# Shaping a nanobody against an Acetobacter DsrE family protein

The target, a DsrE family protein from Acetobacter: MSHPETEKADTNRGLAFFLCDNDFNRLHSAFMLAASALAMNRKVILFATGLGTKTLCREDRFDAAWQAAEAGLTAQGIATMATLREMIVAMHADLLVCETGLRRTGLKAEDMIEGVKIVGIPTFLDLSHDYKVITF

The starting binder, a 115-residue nanobody: QVQLQESGGGLVQAGGSLRLSCAASGSIANVLLATWYRQAPGKQREWVATMKFDGTTFYASSVEGRFTLSRDNAKNTVYLQMNSLKPEDTAVYYCNLLKDWREYWGQGTQVTVSS

Structure prediction before any mutation:
Amino acid sequence: MSHPETEKADTNRGLAFFLCDNDFNRLHSAFMLAASALAMNRKVILFATGLGTKTLCREDRFDAAWQAAEAGLTAQGIATMATLREMIVAMHADLLVCETGLRRTGLKAEDMIEGVKIVGIPTFLDLSHDYKVITF
Amino acid sequence: QVQLQESGGGLVQAGGSLRLSCAASGSIANVLLATWYRQAPGKQREWVATMKFDGTTFYASSVEGRFTLSRDNAKNTVYLQMNSLKPEDTAVYYCNLLKDWREYWGQGTQVTVSS
């Protein structure tokens, strides 16, 4: 006989994104998944490290290739990275960047979007203890 | 293909109220996110408010407590009730719907708040 408390499904298990690549198409897929997860009441952590650190930068830090890829999305009516990043921030995702990723990319804390916290991998592992971890 | 039309904008004195409507040509029952943006002349587009599928809402700090986002699925319409308007709220307001991988934009409605 089941107890009421022992049969609760984990329908709100969070998603923790380990972002270590700077490929636009991979990042767009990751952000689309993150925004969708937040909209469906899943908690989201984004942890950017390595080359992926720039994904949490202010928009004025992105180059012409990034802007061309954005324009391609607009032409197809697909949600842009600008829209997805704004929605992810609005829905209060946990935004984390690795200090060593900042050093490797030459980026500084002031280059990050509002709300980004600088942490190490041990903090990420602690915060994501009960999350599903996905690497992009 | 979903088309969006914003309406309800206009000229209003500071302290006044307006209700913006975003009417969709198709069902909004399965829309993942409904969002209002605004853009003042010479400025970048600014996020205002977002509503999730379950009706949960989020607001920019500049409008929180004054603006209320809502929807009526039977009328396929999203609303932005704007109270205690300030001259700084003057902008073209745009509705955005995210459905599947696509986002849909309206053409905007002008809101002008006089001092």

The site combines helical target residues, including Met32, Ala39, Glu86, Met87, Ala90 and Met91, with loop residues such as Asn41 and Gly77 to Thr80. The nanobody, numbered sequentially, meets it with its three CDR loops and part of its framework. All structures and binding outcomes here are computer predictions, not measurements.

## 1. Lys52Phe and Glu103Leu

Lys52Phe in CDR2 with Glu103Leu in CDR3 sends computed binding sharply down. In the starting design, Lys52 lies against the target's Ala39 and Met91 and hydrogen-bonds to Asn41 and the Leu38 backbone. Glu103 bonds to the target's Gly77, Thr80 and Thr83. Neither new side chain can hydrogen-bond, but the candidate has no reliable placement, so the cause is uncertain.

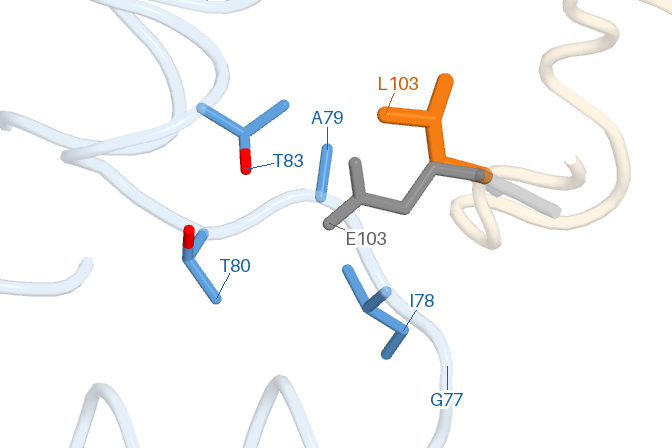
Glu103Leu near target Gly77 to Thr80 and Thr83, with the old side chain gray, the new one orange and the target blue. These views use one predicted model apiece and draw its polar contacts as dashes; the text counts only contacts that most of the models share.

## 2. Lys52Trp

Lys52Trp alone is strongly disfavored by the calculation. Again the model cannot settle on a binding position. A broad, rigid ring is probably a poor replacement for a slender chain with a polar tip.

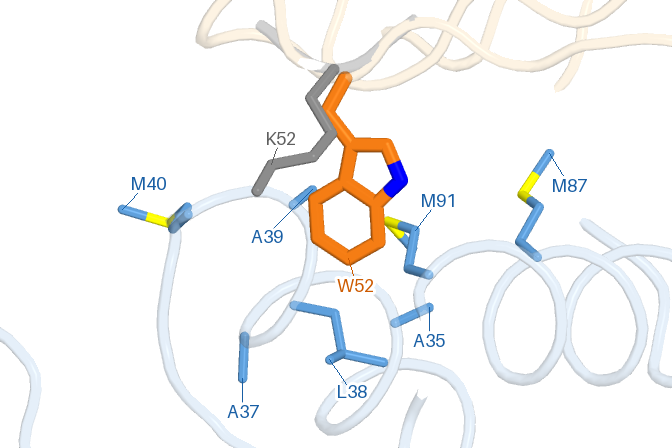
Lys52Trp, overlaid on the earlier design's pose, near target Leu38, Ala39 and Met91.

## 3. Phe53His and Glu103Asn

With Phe53His in CDR2 and Glu103Asn, computed binding goes down. Phe53 only grazes the target's Ala39, and histidine finds no lasting partner. Asn103 keeps the backbone bond to Gly77 and the contact with Ala79, but loses Thr80 and Thr83, perhaps because it is too short. Either substitution could be responsible.

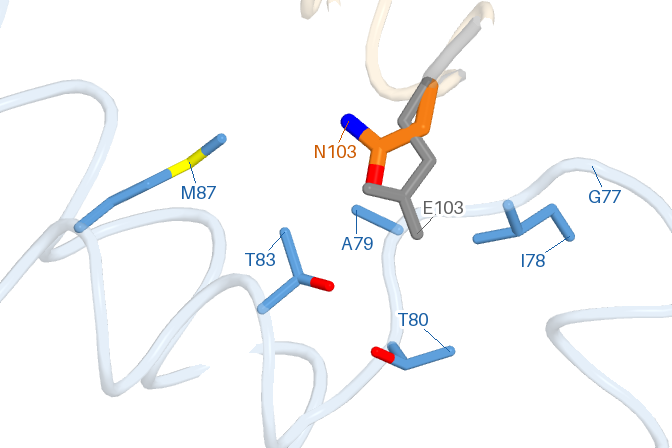
Glu103Asn beside target Gly77, Ala79, Thr80 and Thr83.

## 4. Glu103Gln

Glu103Gln leaves computed binding about level, and the starting design remains the running best. Glutamine matches glutamate in length and keeps the hydrogen bonds to the target's Gly77 and Thr83, though not to the Thr80 backbone. Reach and polarity seem to matter more here than charge.

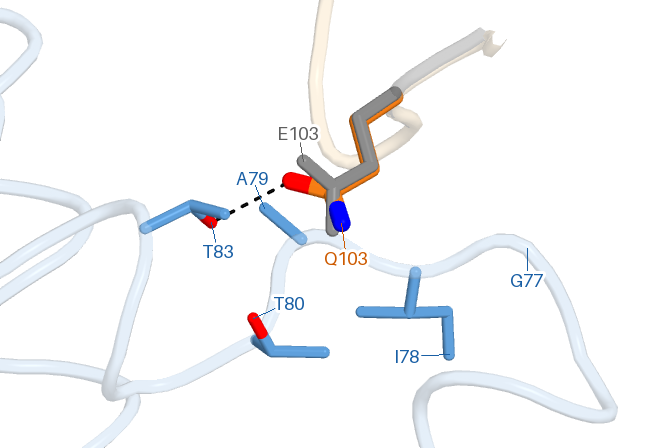
Glu103Gln beside target Gly77, Thr80 and Thr83.

## 5. Phe58Trp

The calculation heavily disfavors Phe58Trp, in CDR2. Phenylalanine rests against the target's Ala90, Met91 and His92, whereas tryptophan retains only His92. In CDR3, Leu98 also loses the target's Met32. The larger ring probably fits poorly against the helix, and a new salt bridge from framework Arg45 to target Glu86 does not compensate.

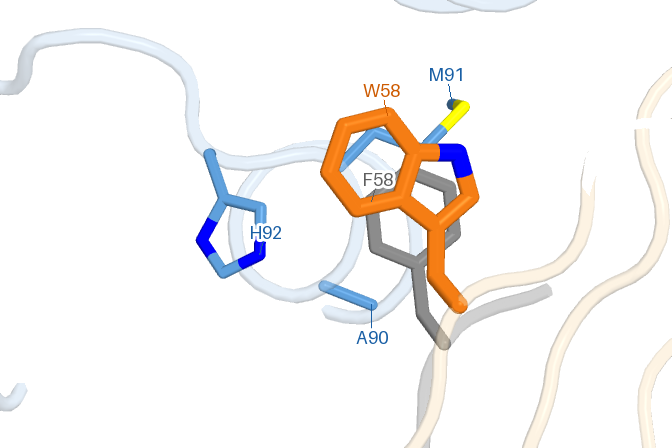
Phe58Trp near target Ala90, Met91 and His92.

## 6. Asp54Asn

Computed binding falls with Asp54Asn, in CDR2. The aspartate's hydrogen bond to the target's Asn41 fades to a glancing contact, and Leu98 again loses Met32. Since the size hardly changes, the missing negative charge is a plausible cause.

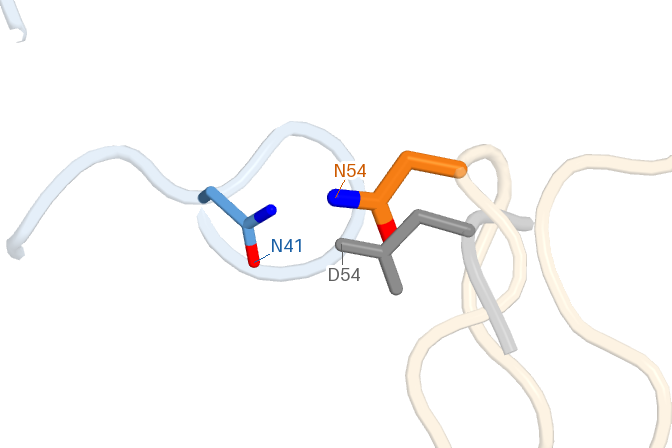
Asp54Asn beside target Asn41.

## 7. Asp54Gln

Asp54Gln is also disfavored by the calculation. Glutamine keeps a hydrogen bond to the target's Asn41 and adds contact with Met40, and the Arg45 salt bridge appears. However, the binder's Phe58 loses His92 and Leu98 loses Met32. Bonding to Asn41 is apparently not enough.

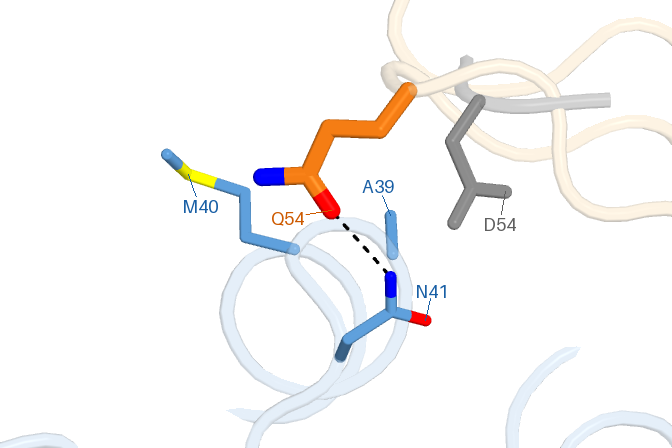
Asp54Gln near target Ala39, Met40 and Asn41.

## 8. Leu33Ile and Phe58Ile

Leu33Ile in CDR1 with Phe58Ile raises computed binding, and both substitutions enter the running best. Ile33 meets the same target residues as leucine: Ala39, Met87 and Met91. Ile58 keeps Ala90 and Met91 but gives up His92.

Elsewhere, the binder's Phe53 gains a backbone-to-backbone hydrogen bond with Ala39 and Arg45 pairs with Glu86, while Lys52 loses its bond to Leu38. Compact, branched side chains may seat the binder better on this nonpolar patch, but neither substitution can be credited alone.

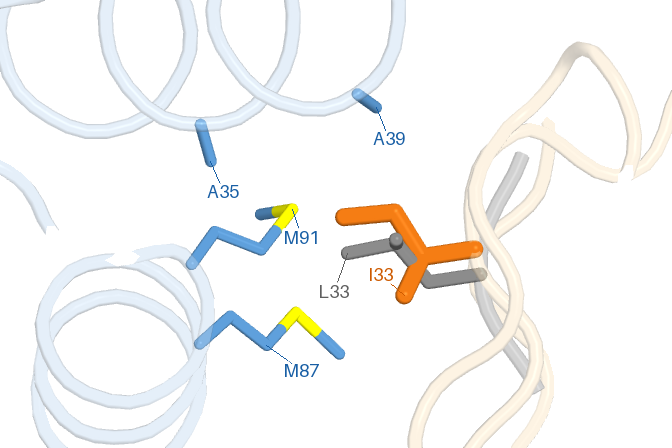
Leu33Ile among target Ala35, Ala39, Met87 and Met91.

## 9. Leu32Gln

Leu32Gln, in CDR1, lowers computed binding. Leucine covers the target's Ser36 and Ala39, while glutamine only brushes Ala39, and Leu98 loses the target's Met32. This stretch of helix appears to prefer nonpolar cover to an amide.

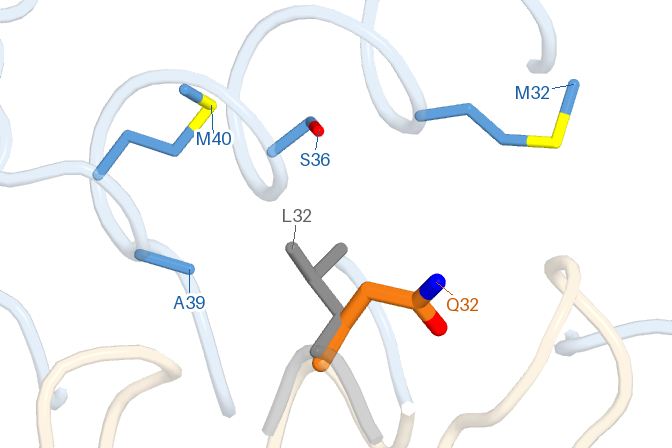
Leu32Gln near target Ser36 and Ala39.

## 10. Lys52Met and Arg102Gln

The pairing of Lys52Met with Arg102Gln in CDR3 is disfavored by the calculation. Methionine preserves the contacts with the target's Ala39 and Met91 but loses the bond to Asn41. Gln102 trades arginine's bond to the Gln76 backbone and its contact with Gly77 for contact with Ile78. The binder's Glu103 also loses a bond to Thr80. These polar losses may explain the drop, though the two substitutions cannot be separated.

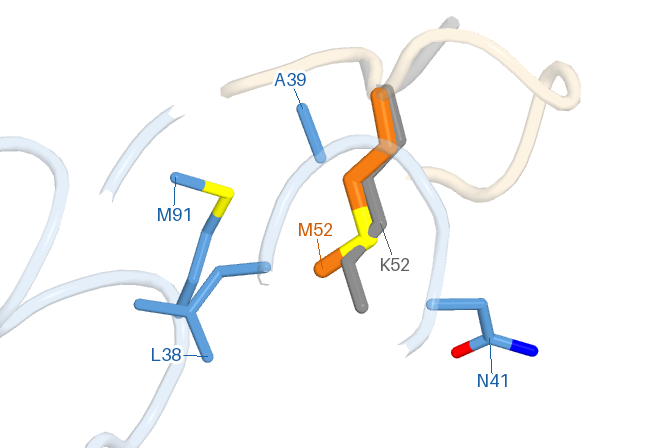
Lys52Met near target Ala39, Asn41 and Met91.

## 11. Thr50Val

With Thr50Val, in CDR2, computed binding goes up, and this candidate becomes the running best. Threonine only skims the target's Ala90 and Met91, whereas valine settles against Met87. Replacing a hydroxyl with a methyl keeps the shape and probably suits these hydrophobic neighbors.

Framework Trp47 gains contact with the target's Glu86 and Met87, and Leu98 exchanges Met87 for Ala79. The Arg45 salt bridge disappears, so it seems dispensable.

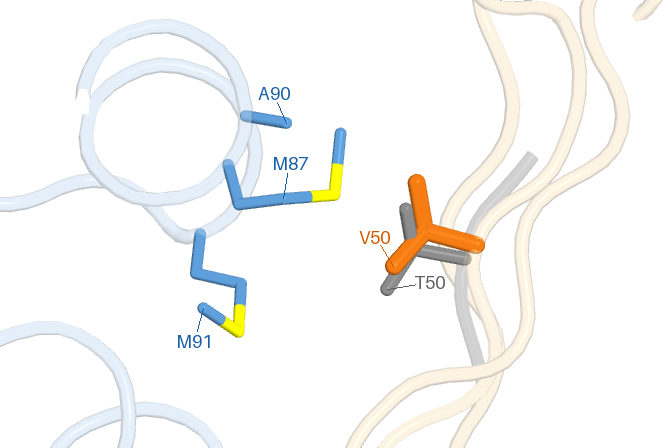
Thr50Val near target Met87, Ala90 and Met91.

## 12. Thr56Ile and Arg102Lys

Thr56Ile in CDR2 with Arg102Lys makes little difference to computed binding, and neither is kept. Both residues at position 56 sit at the fringe of the target's Asn41. Lys102 still meets Gly77 but drops the bond to Gln76, and Leu98 loses Ala79. The Gln76 bond therefore looks optional, at least in this pairing.

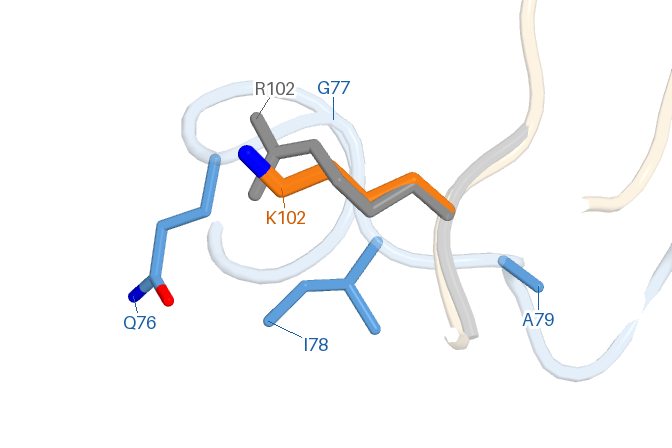
Arg102Lys beside target Gln76 and Gly77.

## 13. Lys52Phe

Lys52Phe, now on its own, makes computed binding fall steeply. The ring still contacts the target's Ala39 and Met91 but cannot bond to Asn41. Together with the tryptophan and methionine results, this suggests that the position needs lysine's polar tip and tolerates aromatic bulk especially poorly.

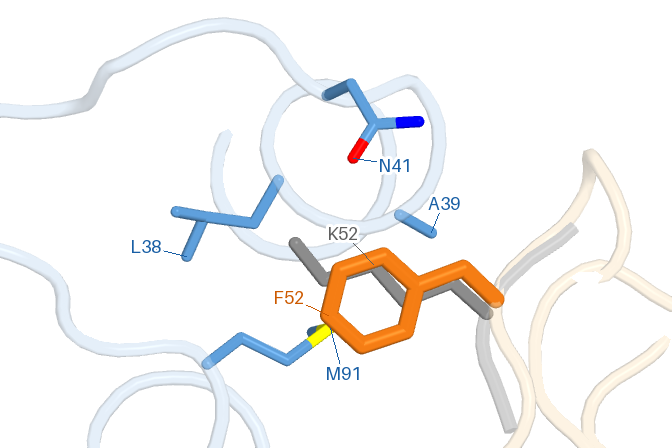
Lys52Phe near target Leu38, Ala39, Asn41 and Met91.

## 14. Thr35Phe and Ile58Leu

The calculation disfavors Thr35Phe in CDR1 combined with Ile58Leu. Phe35 keeps threonine's contact with the target's Met87 and adds Ala90, while Leu58 meets Met91 as isoleucine does. The binder's Ile33, Arg45 and Leu98 gain contacts, but Val50 loses Met87, and Trp47 loses both Glu86 and Met87. The ring may crowd out its neighbors, although the leucine could contribute too.

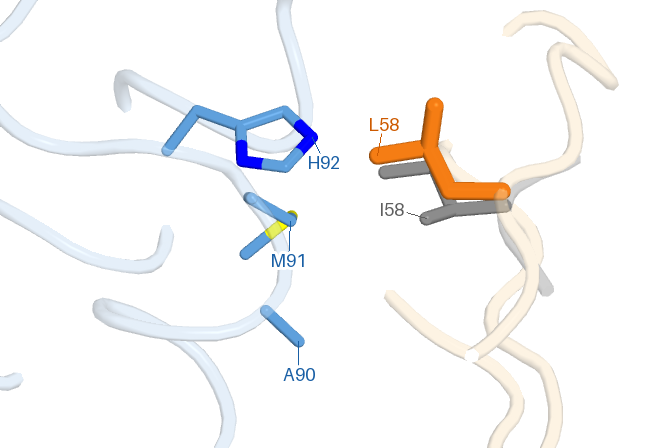
Ile58Leu near target Ala90, Met91 and His92.

## 15. Asp54Glu

Computed binding holds roughly steady with Asp54Glu, which is not carried forward. Glutamate loses the hydrogen bond to the target's Asn41 and only lightly touches it and Ala39, while Lys52 regains the Leu38 backbone. Since both amides fare worse than aspartate, negative charge seems more important here than the bond itself.

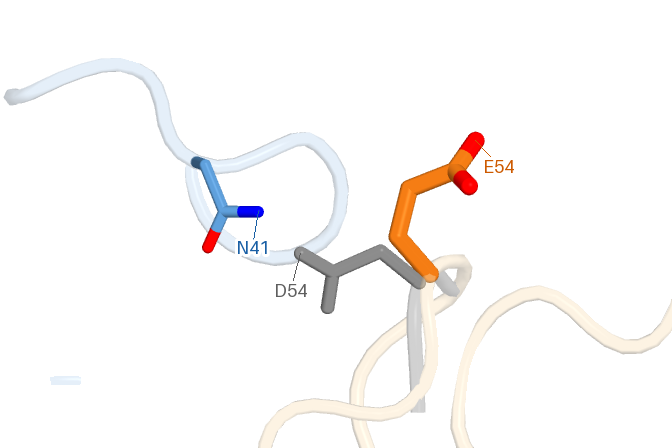
Asp54Glu beside target Asn41.

## What this target wants

The best design overall is candidate 11, which carries Leu33Ile, Thr50Val and Phe58Ile. Its interface is confidently modelled, and its predicted binding exceeds that of the start.

Its sequence: QVQLQESGGGLVQAGGSLRLSCAASGSIANVLIATWYRQAPGKQREWVAVMKFDGTTIYASSVEGRFTLSRDNAKNTVYLQMNSLKPEDTAVYYCNLLKDWREYWGQGTQVTVSS

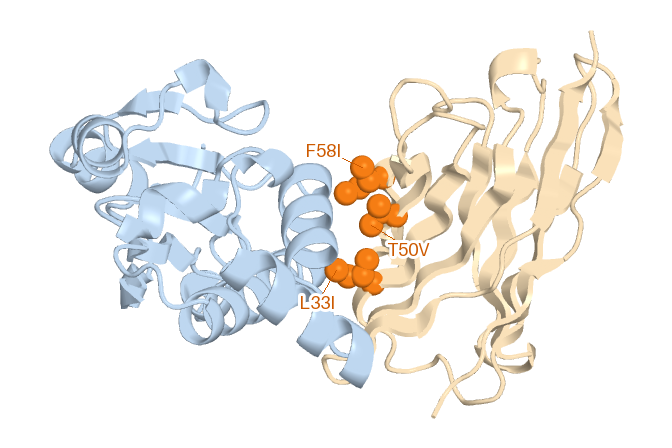
The final complex, with the target pale blue, the binder pale orange and the substituted side chains as orange spheres.

The predictions favor compact hydrophobic side chains over the target's Ala39, Met87 and Met91, supplied by the binder's Ile33, Val50 and Ile58, with Leu32 covering Ser36 and Ala39. Near the target's Asn41, they favor lysine at binder position 52 and an acidic residue at 54. Binder position 103 appears to need a polar chain long enough to reach Thr83, either glutamate or glutamine.

The binder's Tyr37 and Trp47 meet the target's Glu86, and Trp101 lies against Met32 and bonds to the Ala79 backbone, though none of these is varied. The calculation argues against aromatic rings at binder position 52, tryptophan at 58, glutamine at 32, neutral amides at 54 and, less certainly, a large ring at 35.